Mutating a helical minibinder against a cyclic nucleotide-binding domain

A tryptophan set in a loop is the landmark of this site, which also takes in nearby helices and strands. The target is a cyclic nucleotide-binding domain-containing protein from Pseudomonadota, and the design is a 69-residue minibinder with three helices.

Target sequence: MTQQSIEDYLSTHAFFSELDKQSKKFLSDTAGVVNIKQGDVLFKLGTSADKFYLLKSGAISVQVPALEGPSLEIQKLKAGQMLGWSWLIPPYRWNFQARALEDSELLEFDGSIILAHCEEEPAFGYAVLKLFAGLMSERLDRARQKTMDQWEPAGFA

Starting binder: NMLAALFMLENAELLREAVEKSGKLTESEKRAYRRALNVTYAQFESGDFTDEEREMFDALRDDIISRLR

All structures and binding effects here are computed, and only experiments could confirm them. Every mutation is in the binder, and each variant is built on and compared with the baseline, the best design so far.

1. Problem: The starting design has no reliably modelled pose, so Asn38 in helix 2 has no known partner. Is the binder worse after N38Q? Solution: No, it is predicted to bind about the same. The longer amide finds no lasting target contact, and the baseline stays.

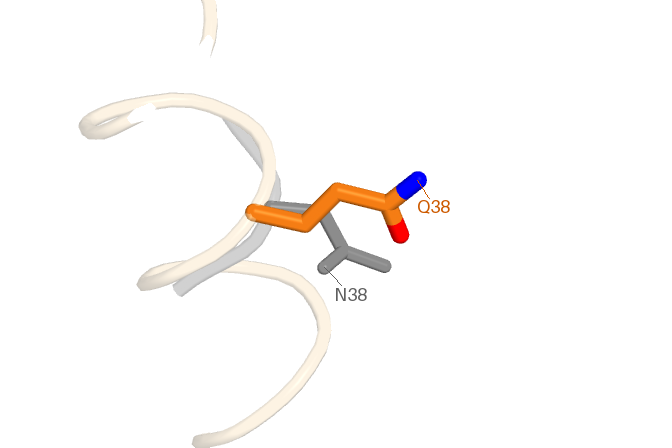
N38Q has no target residue near enough to draw; close-ups show old side chains in gray, new ones in orange and any target residues in blue. Dashes in these pictures mark polar contacts in a single prediction; the text follows the consensus of the predictions, so the two can differ.

2. Problem: Could F7Y, which adds a hydroxyl to a helix 1 ring with no established contacts, boost affinity? Solution: No, predicted binding stays level. The binder still has no dependable placement, and the mutation is dropped.

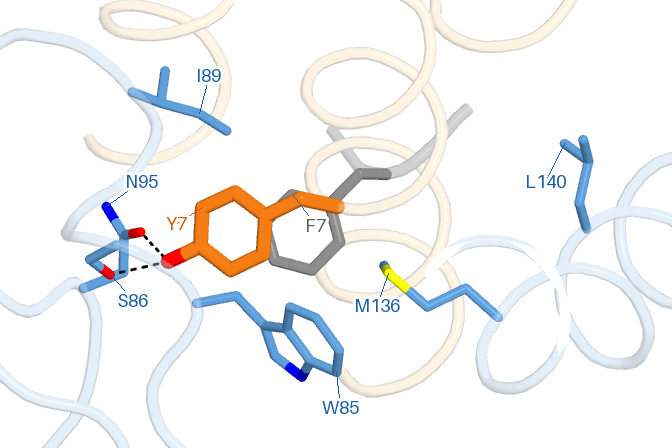
F7Y with target Trp85, Ser86, Ile89, Asn95, Met136 and Leu140.

3. Problem: F7Y and E10Y in helix 1 join M56R in helix 3, all replacing residues without known partners. Do they improve binding, or are they a liability? Solution: Neither; the set is predicted to be neutral and is not kept. Binder Tyr7 lies against target Trp85, Ile89 and Met136 and hydrogen-bonds to Ser86 and Asn95, while binder Tyr10 bonds to target Gln75 and leans on Arg139. Binder Arg56 sits near target Arg144, where repulsion may offset these contacts.

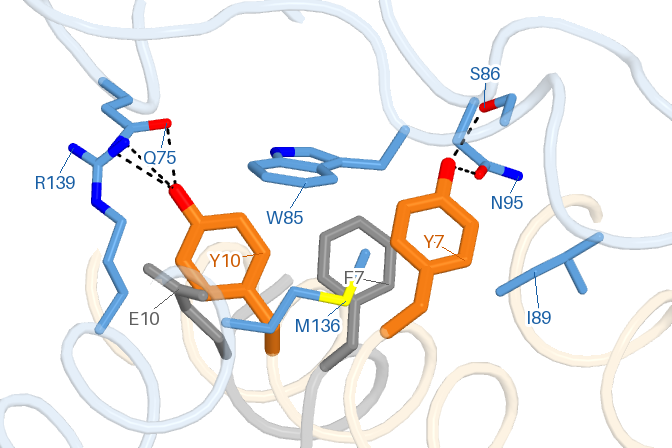
F7Y and E10Y with target Gln75, Trp85, Ser86, Asn95 and Arg139.

4. Problem: E13M and E17I in helix 1 and R61H in helix 3 replace three charged residues with no established contacts. Is this variant an improvement? Solution: Yes, a predicted improvement, and it becomes the baseline. Binder Met13 rests on target Ala143 and Arg144, and binder Ile17 on target Thr147, while the new histidine has no consistent partner. Nonpolar side chains probably cover this target helix better than glutamates, which are costly to bury, though no single mutation can take the credit.

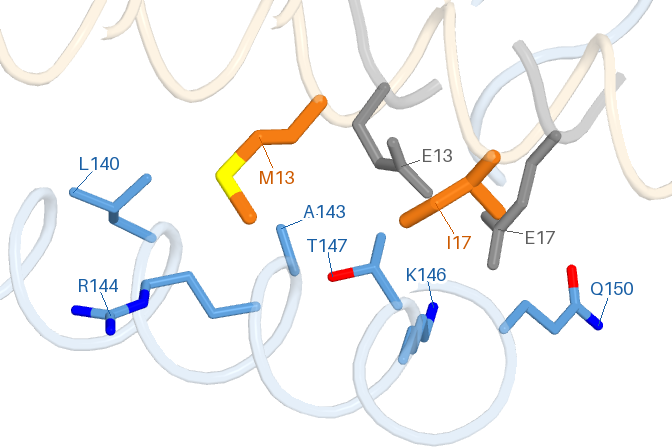
E13M and E17I with target Leu140, Ala143, Arg144 and Thr147.

5. Problem: Binder Leu9 in helix 1 touches target Leu140. Is the binder worse after L9R? Solution: No, it is predicted to bind far better, and the mutation is carried forward. Arg9 keeps that contact, and the pose shifts. Binder Leu6, Leu14 and Ile17 gain target Ala133, Phe96 and Ile74 respectively, while binder Asn11, Ile17 and Ala18 leave target Phe96, Thr147 and Ile74. The new seating may be the benefit, since the arginine's own contacts, including a like charge at target Arg144, do not explain it.

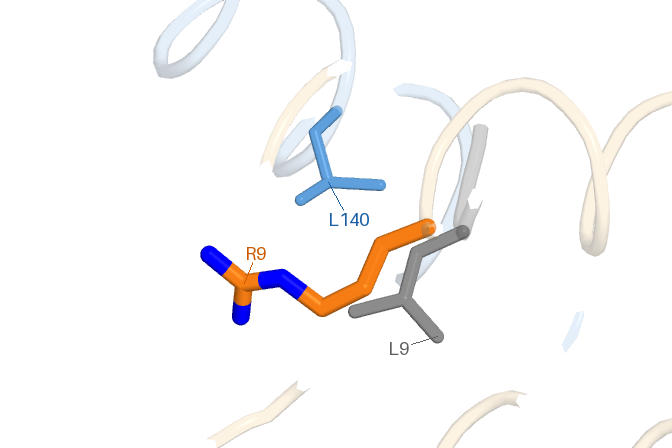
L9R beside target Leu140.

6. Problem: Binder Phe7 nestles among target Trp85, Ser86, Ile89 and Met136, binder Lys21 in helix 1 hydrogen-bonds to the backbone of target Glu73, and binder Asp58 in helix 3 grazes target Pro90 and Pro91. Could F7Y, K21E and D58Y boost affinity? Solution: No, predicted binding falls sharply, and the baseline stands. No reliable pose remains. Glutamate cannot donate lysine's hydrogen bond, which may contribute, but the three effects are not separated.

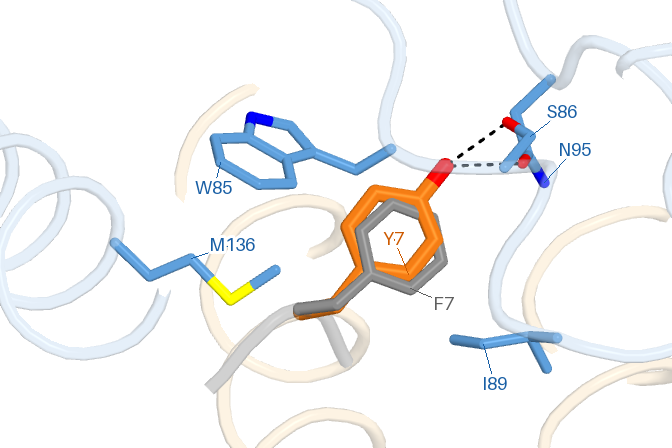
F7Y with target Trp85, Ser86, Ile89, Asn95 and Met136.

7. Problem: Along binder helix 1, Glu10 forms a salt bridge with target Arg139, Glu20 touches and hydrogen-bonds to target Trp151, and Lys21 holds the target Glu73 backbone. Do E10Y, E20G and K21E improve binding, or are they a liability? Solution: Together they are a large predicted liability and are discarded. The binder loses its defined placement, perhaps because three polar links are disturbed at once.

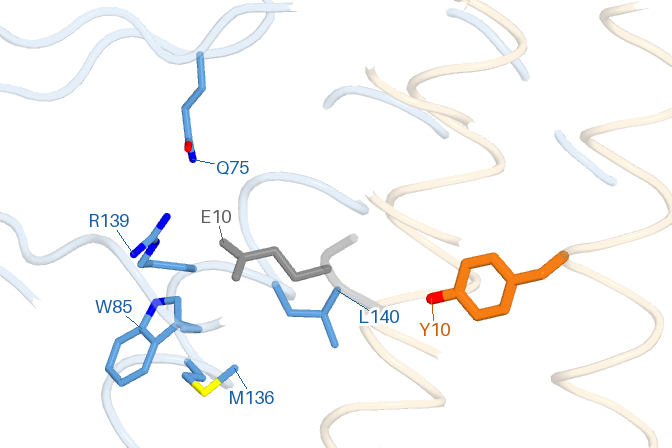
E10Y, laid onto the baseline pose, with target Gln75, Trp85, Met136, Arg139 and Leu140.

8. Problem: Binder Met8 in helix 1 touches target Ile89, binder Ser22 in a loop brushes target Leu72, and binder Asn38 now meets target Phe156. Is the variant with M8Y, S22T and N38Q an improvement? Solution: No, it is a large predicted regression, and the baseline holds. The pose becomes uncertain. Each replacement is bulkier, so crowding is plausible, but its source cannot be identified.

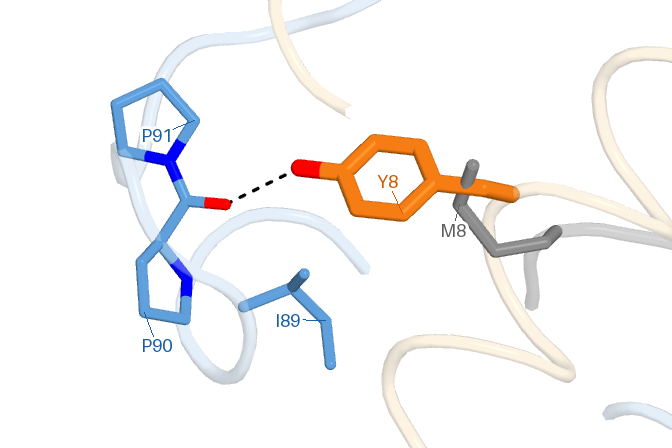
M8Y with target Ile89, Pro90 and Pro91.

9. Problem: Binder Phe7 sits by target Trp85, Ser86, Ile89 and Met136, and binder Glu10 pairs with target Arg139. Is the binder worse after F7Y and E10Y? Solution: No, it is predicted to bind better and becomes the baseline. Tyr7 keeps the ring's packing and adds hydrogen bonds to target Ser86 and Asn95. Tyr10 trades the salt bridge for hydrogen bonds to target Gln75 and Arg139 and packing against Trp85, Arg139 and Leu140. Binder Leu14 gains target Ile74, while binder Asn11 and Arg54 lose some packing. Tyrosines probably suit this patch by covering nonpolar surface while reaching polar groups. The pair gave no gain in variant 3, where it came with M56R on a different baseline.

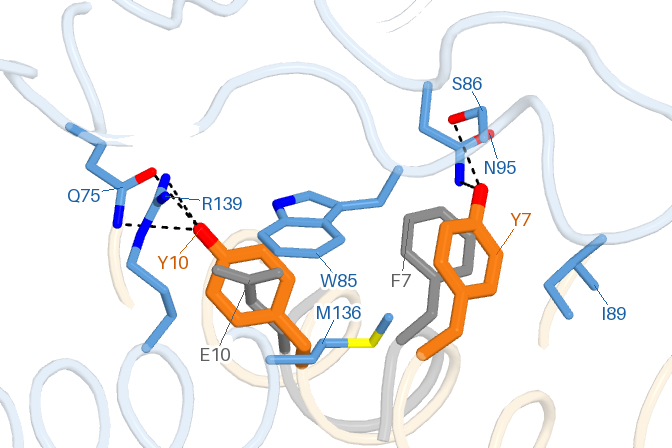
F7Y and E10Y with target Gln75, Trp85, Ser86, Asn95 and Arg139.

10. Problem: Binder Glu20 and Lys21 both lie against target Trp151, the lysine also bonds to the target Glu73 backbone, and binder Asn38 now lacks a regular partner. Could E20G, K21E and N38Q boost affinity? Solution: No, they are expected to reduce it greatly, and none is kept. The binder has no clear placement. Disrupted packing on the tryptophan is one possible cause.

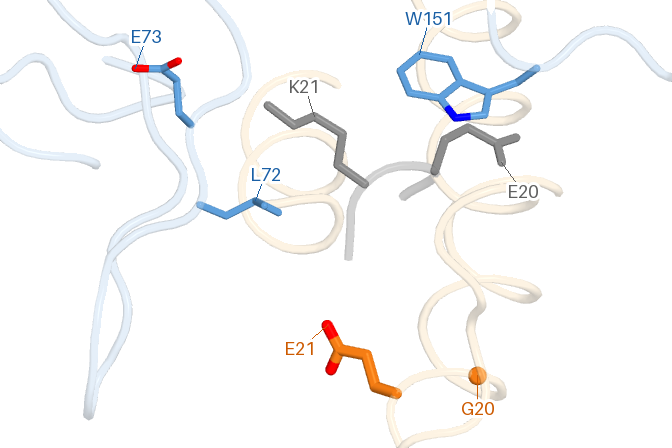
K21E and E20G, laid onto the baseline pose, with target Leu72, Glu73 and Trp151.

11. Problem: Binder Glu20 rests on target Trp151. Does E20G alone improve binding, or is it a liability? Solution: It is a severe predicted liability, so Glu20 stays. No trustworthy pose survives. Glycine removes the side chain and tends to loosen helices, and either effect could matter. This mutation might account for variants 7 and 10, leaving the cost of K21E unknown.

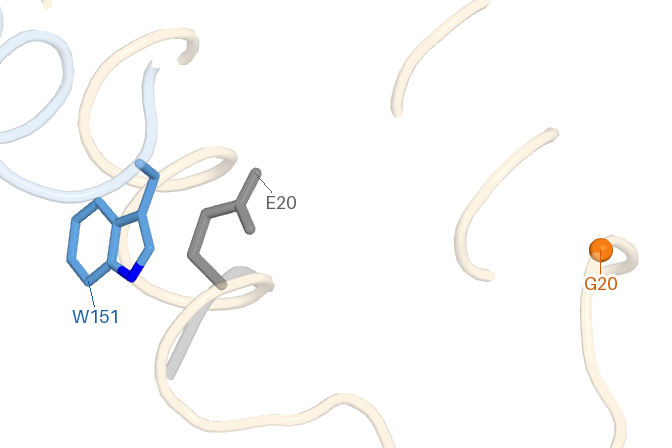
E20G, laid onto the baseline pose, beside target Trp151.

12. Problem: Binder Tyr41 in helix 2 touches target Leu140 and hydrogen-bonds to Arg144, while binder Glu20 meets target Trp151. Is the variant with E20G and Y41F an improvement? Solution: No, it is a large computed regression and is set aside. Neither new residue keeps a stable target contact, and the binder shifts. Its Met13 and Leu14 leave target Arg144 and Phe96, although its Asn11 and Ala18 gain target Phe96 and Ile74. E20G could explain the loss by itself, so the value of the Tyr41 hydroxyl remains open.

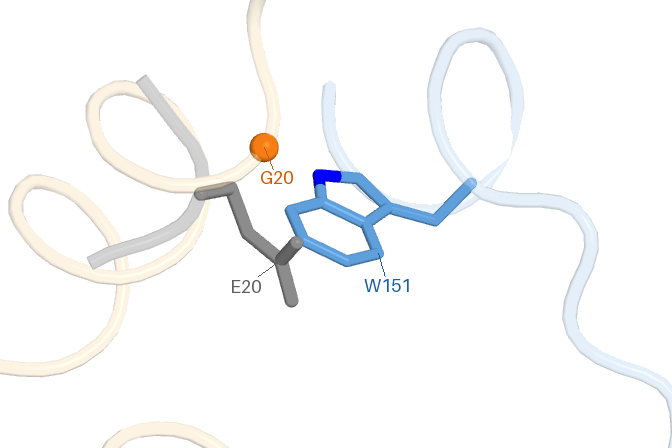
E20G beside target Trp151.

13. Problem: Binder Arg16 in helix 1 leans on target Thr147, while binder Met8 and Asp58 have no persistent contacts. Is the binder worse after M8Y, R16L and D58Y? Solution: Yes, it is predicted to bind far worse, and the baseline is unchanged. Its placement becomes unreliable. Removing two charges and adding two rings may disturb the binder's surface, but the contacts single out no cause.

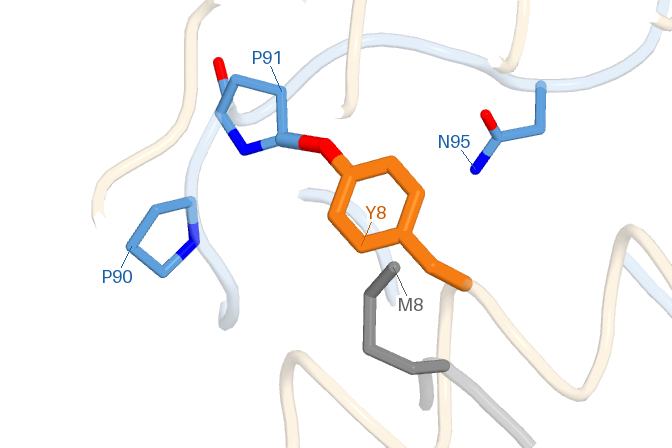
M8Y with target Pro90, Pro91 and Asn95.

14. Problem: Binder Asp58 has no steady hold on the target. Could D58Y alone boost affinity? Solution: No, predicted binding drops steeply, and the aspartate stays. The pose is no longer well defined, though there was no firm contact to lose. A large ring may crowd the target loop around Pro90, which could also contribute in variants 6 and 13.

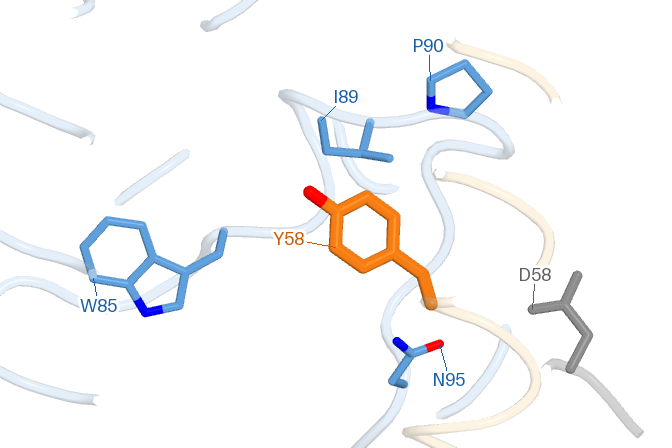
D58Y, laid onto the baseline pose, with target Trp85, Ile89, Pro90 and Asn95.

15. Problem: Binder Asn38 has no consistent target partner. Does N38Q improve this baseline, or is it a liability? Solution: It is a large predicted liability and is not adopted. Gln38 also finds no partner, yet the pose moves. Binder Leu6, Leu14 and Ile17 lose target Ser137, Phe96 and Ile74, binder Leu3 gains target Ile89, and binder Arg9 nears the like charge of target Arg144. The effect appears indirect, and the mutation may have been neutral in variant 1 because there was no settled pose to disturb.

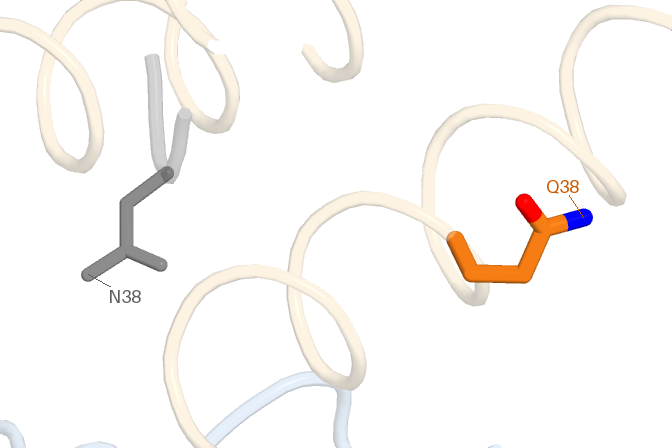
N38Q, with the old binder laid onto the new pose and no target residue near enough to draw.

16. Problem: Binder Asn11 in helix 1 hydrogen-bonds to target Asn95. In binder helix 3, Arg54 bonds to the target Pro90 backbone and Leu68 skims target Val64 and Leu72. Is the variant with N11K, R54E and L68R an improvement? Solution: No, it is a large predicted regression, and the baseline remains. No convincing pose emerges. Lost hydrogen bonds and a charge beside nonpolar residues are both plausible causes.

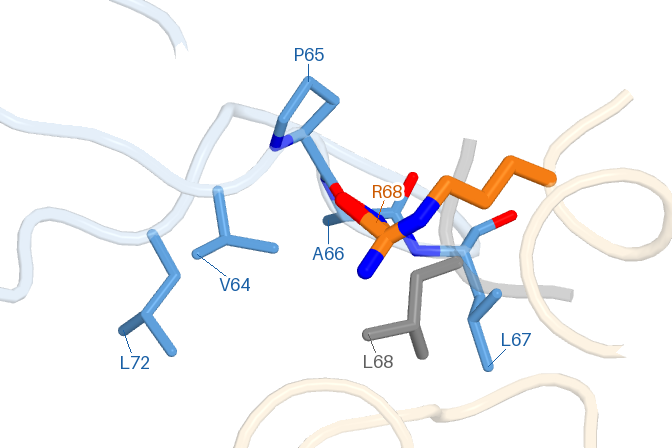
L68R with target Val64, Pro65, Ala66, Leu67 and Leu72.

The best design overall is variant 9, which carries F7Y, L9R, E10Y, E13M, E17I and R61H. It has a confidently modelled interface and is predicted to bind far better than the start.

Final binder: NMLAALYMRYNAMLLRIAVEKSGKLTESEKRAYRRALNVTYAQFESGDFTDEEREMFDALHDDIISRLR

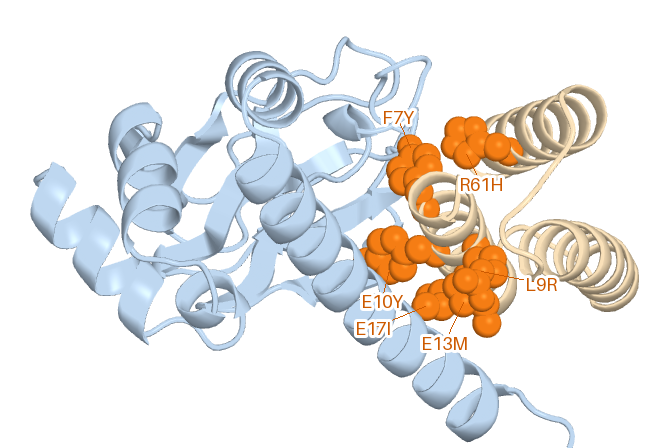
The final complex, with the target pale blue, the binder pale orange and side chains that differ from the start as orange spheres.

The predictions favor an interface carried by binder helix 1. Tyrosines at 7 and 10, which helped as a pair, pack around target Trp85 and bond to its polar neighbors. Nonpolar Met13 and Ile17, introduced alongside His61, cover the target helix from Leu140 to Trp151 and reach Ile74. Binder leucines 3 and 6 meet target Met136, and leucines 14 and 15 meet target Phe96. Arginine is strongly favored over leucine at binder position 9, as is glutamate over glycine at 20. Binder Asn11, Lys21, Tyr41, Arg54 and His61 add hydrogen bonds whose individual worth is untested.

The predictions argue most clearly against E20G, D58Y and, once the pose is established, N38Q. The last two show that residues without steady target contacts can still be sensitive to a larger side chain. M8Y and K21E merit caution, though they appear only in combination with other mutations.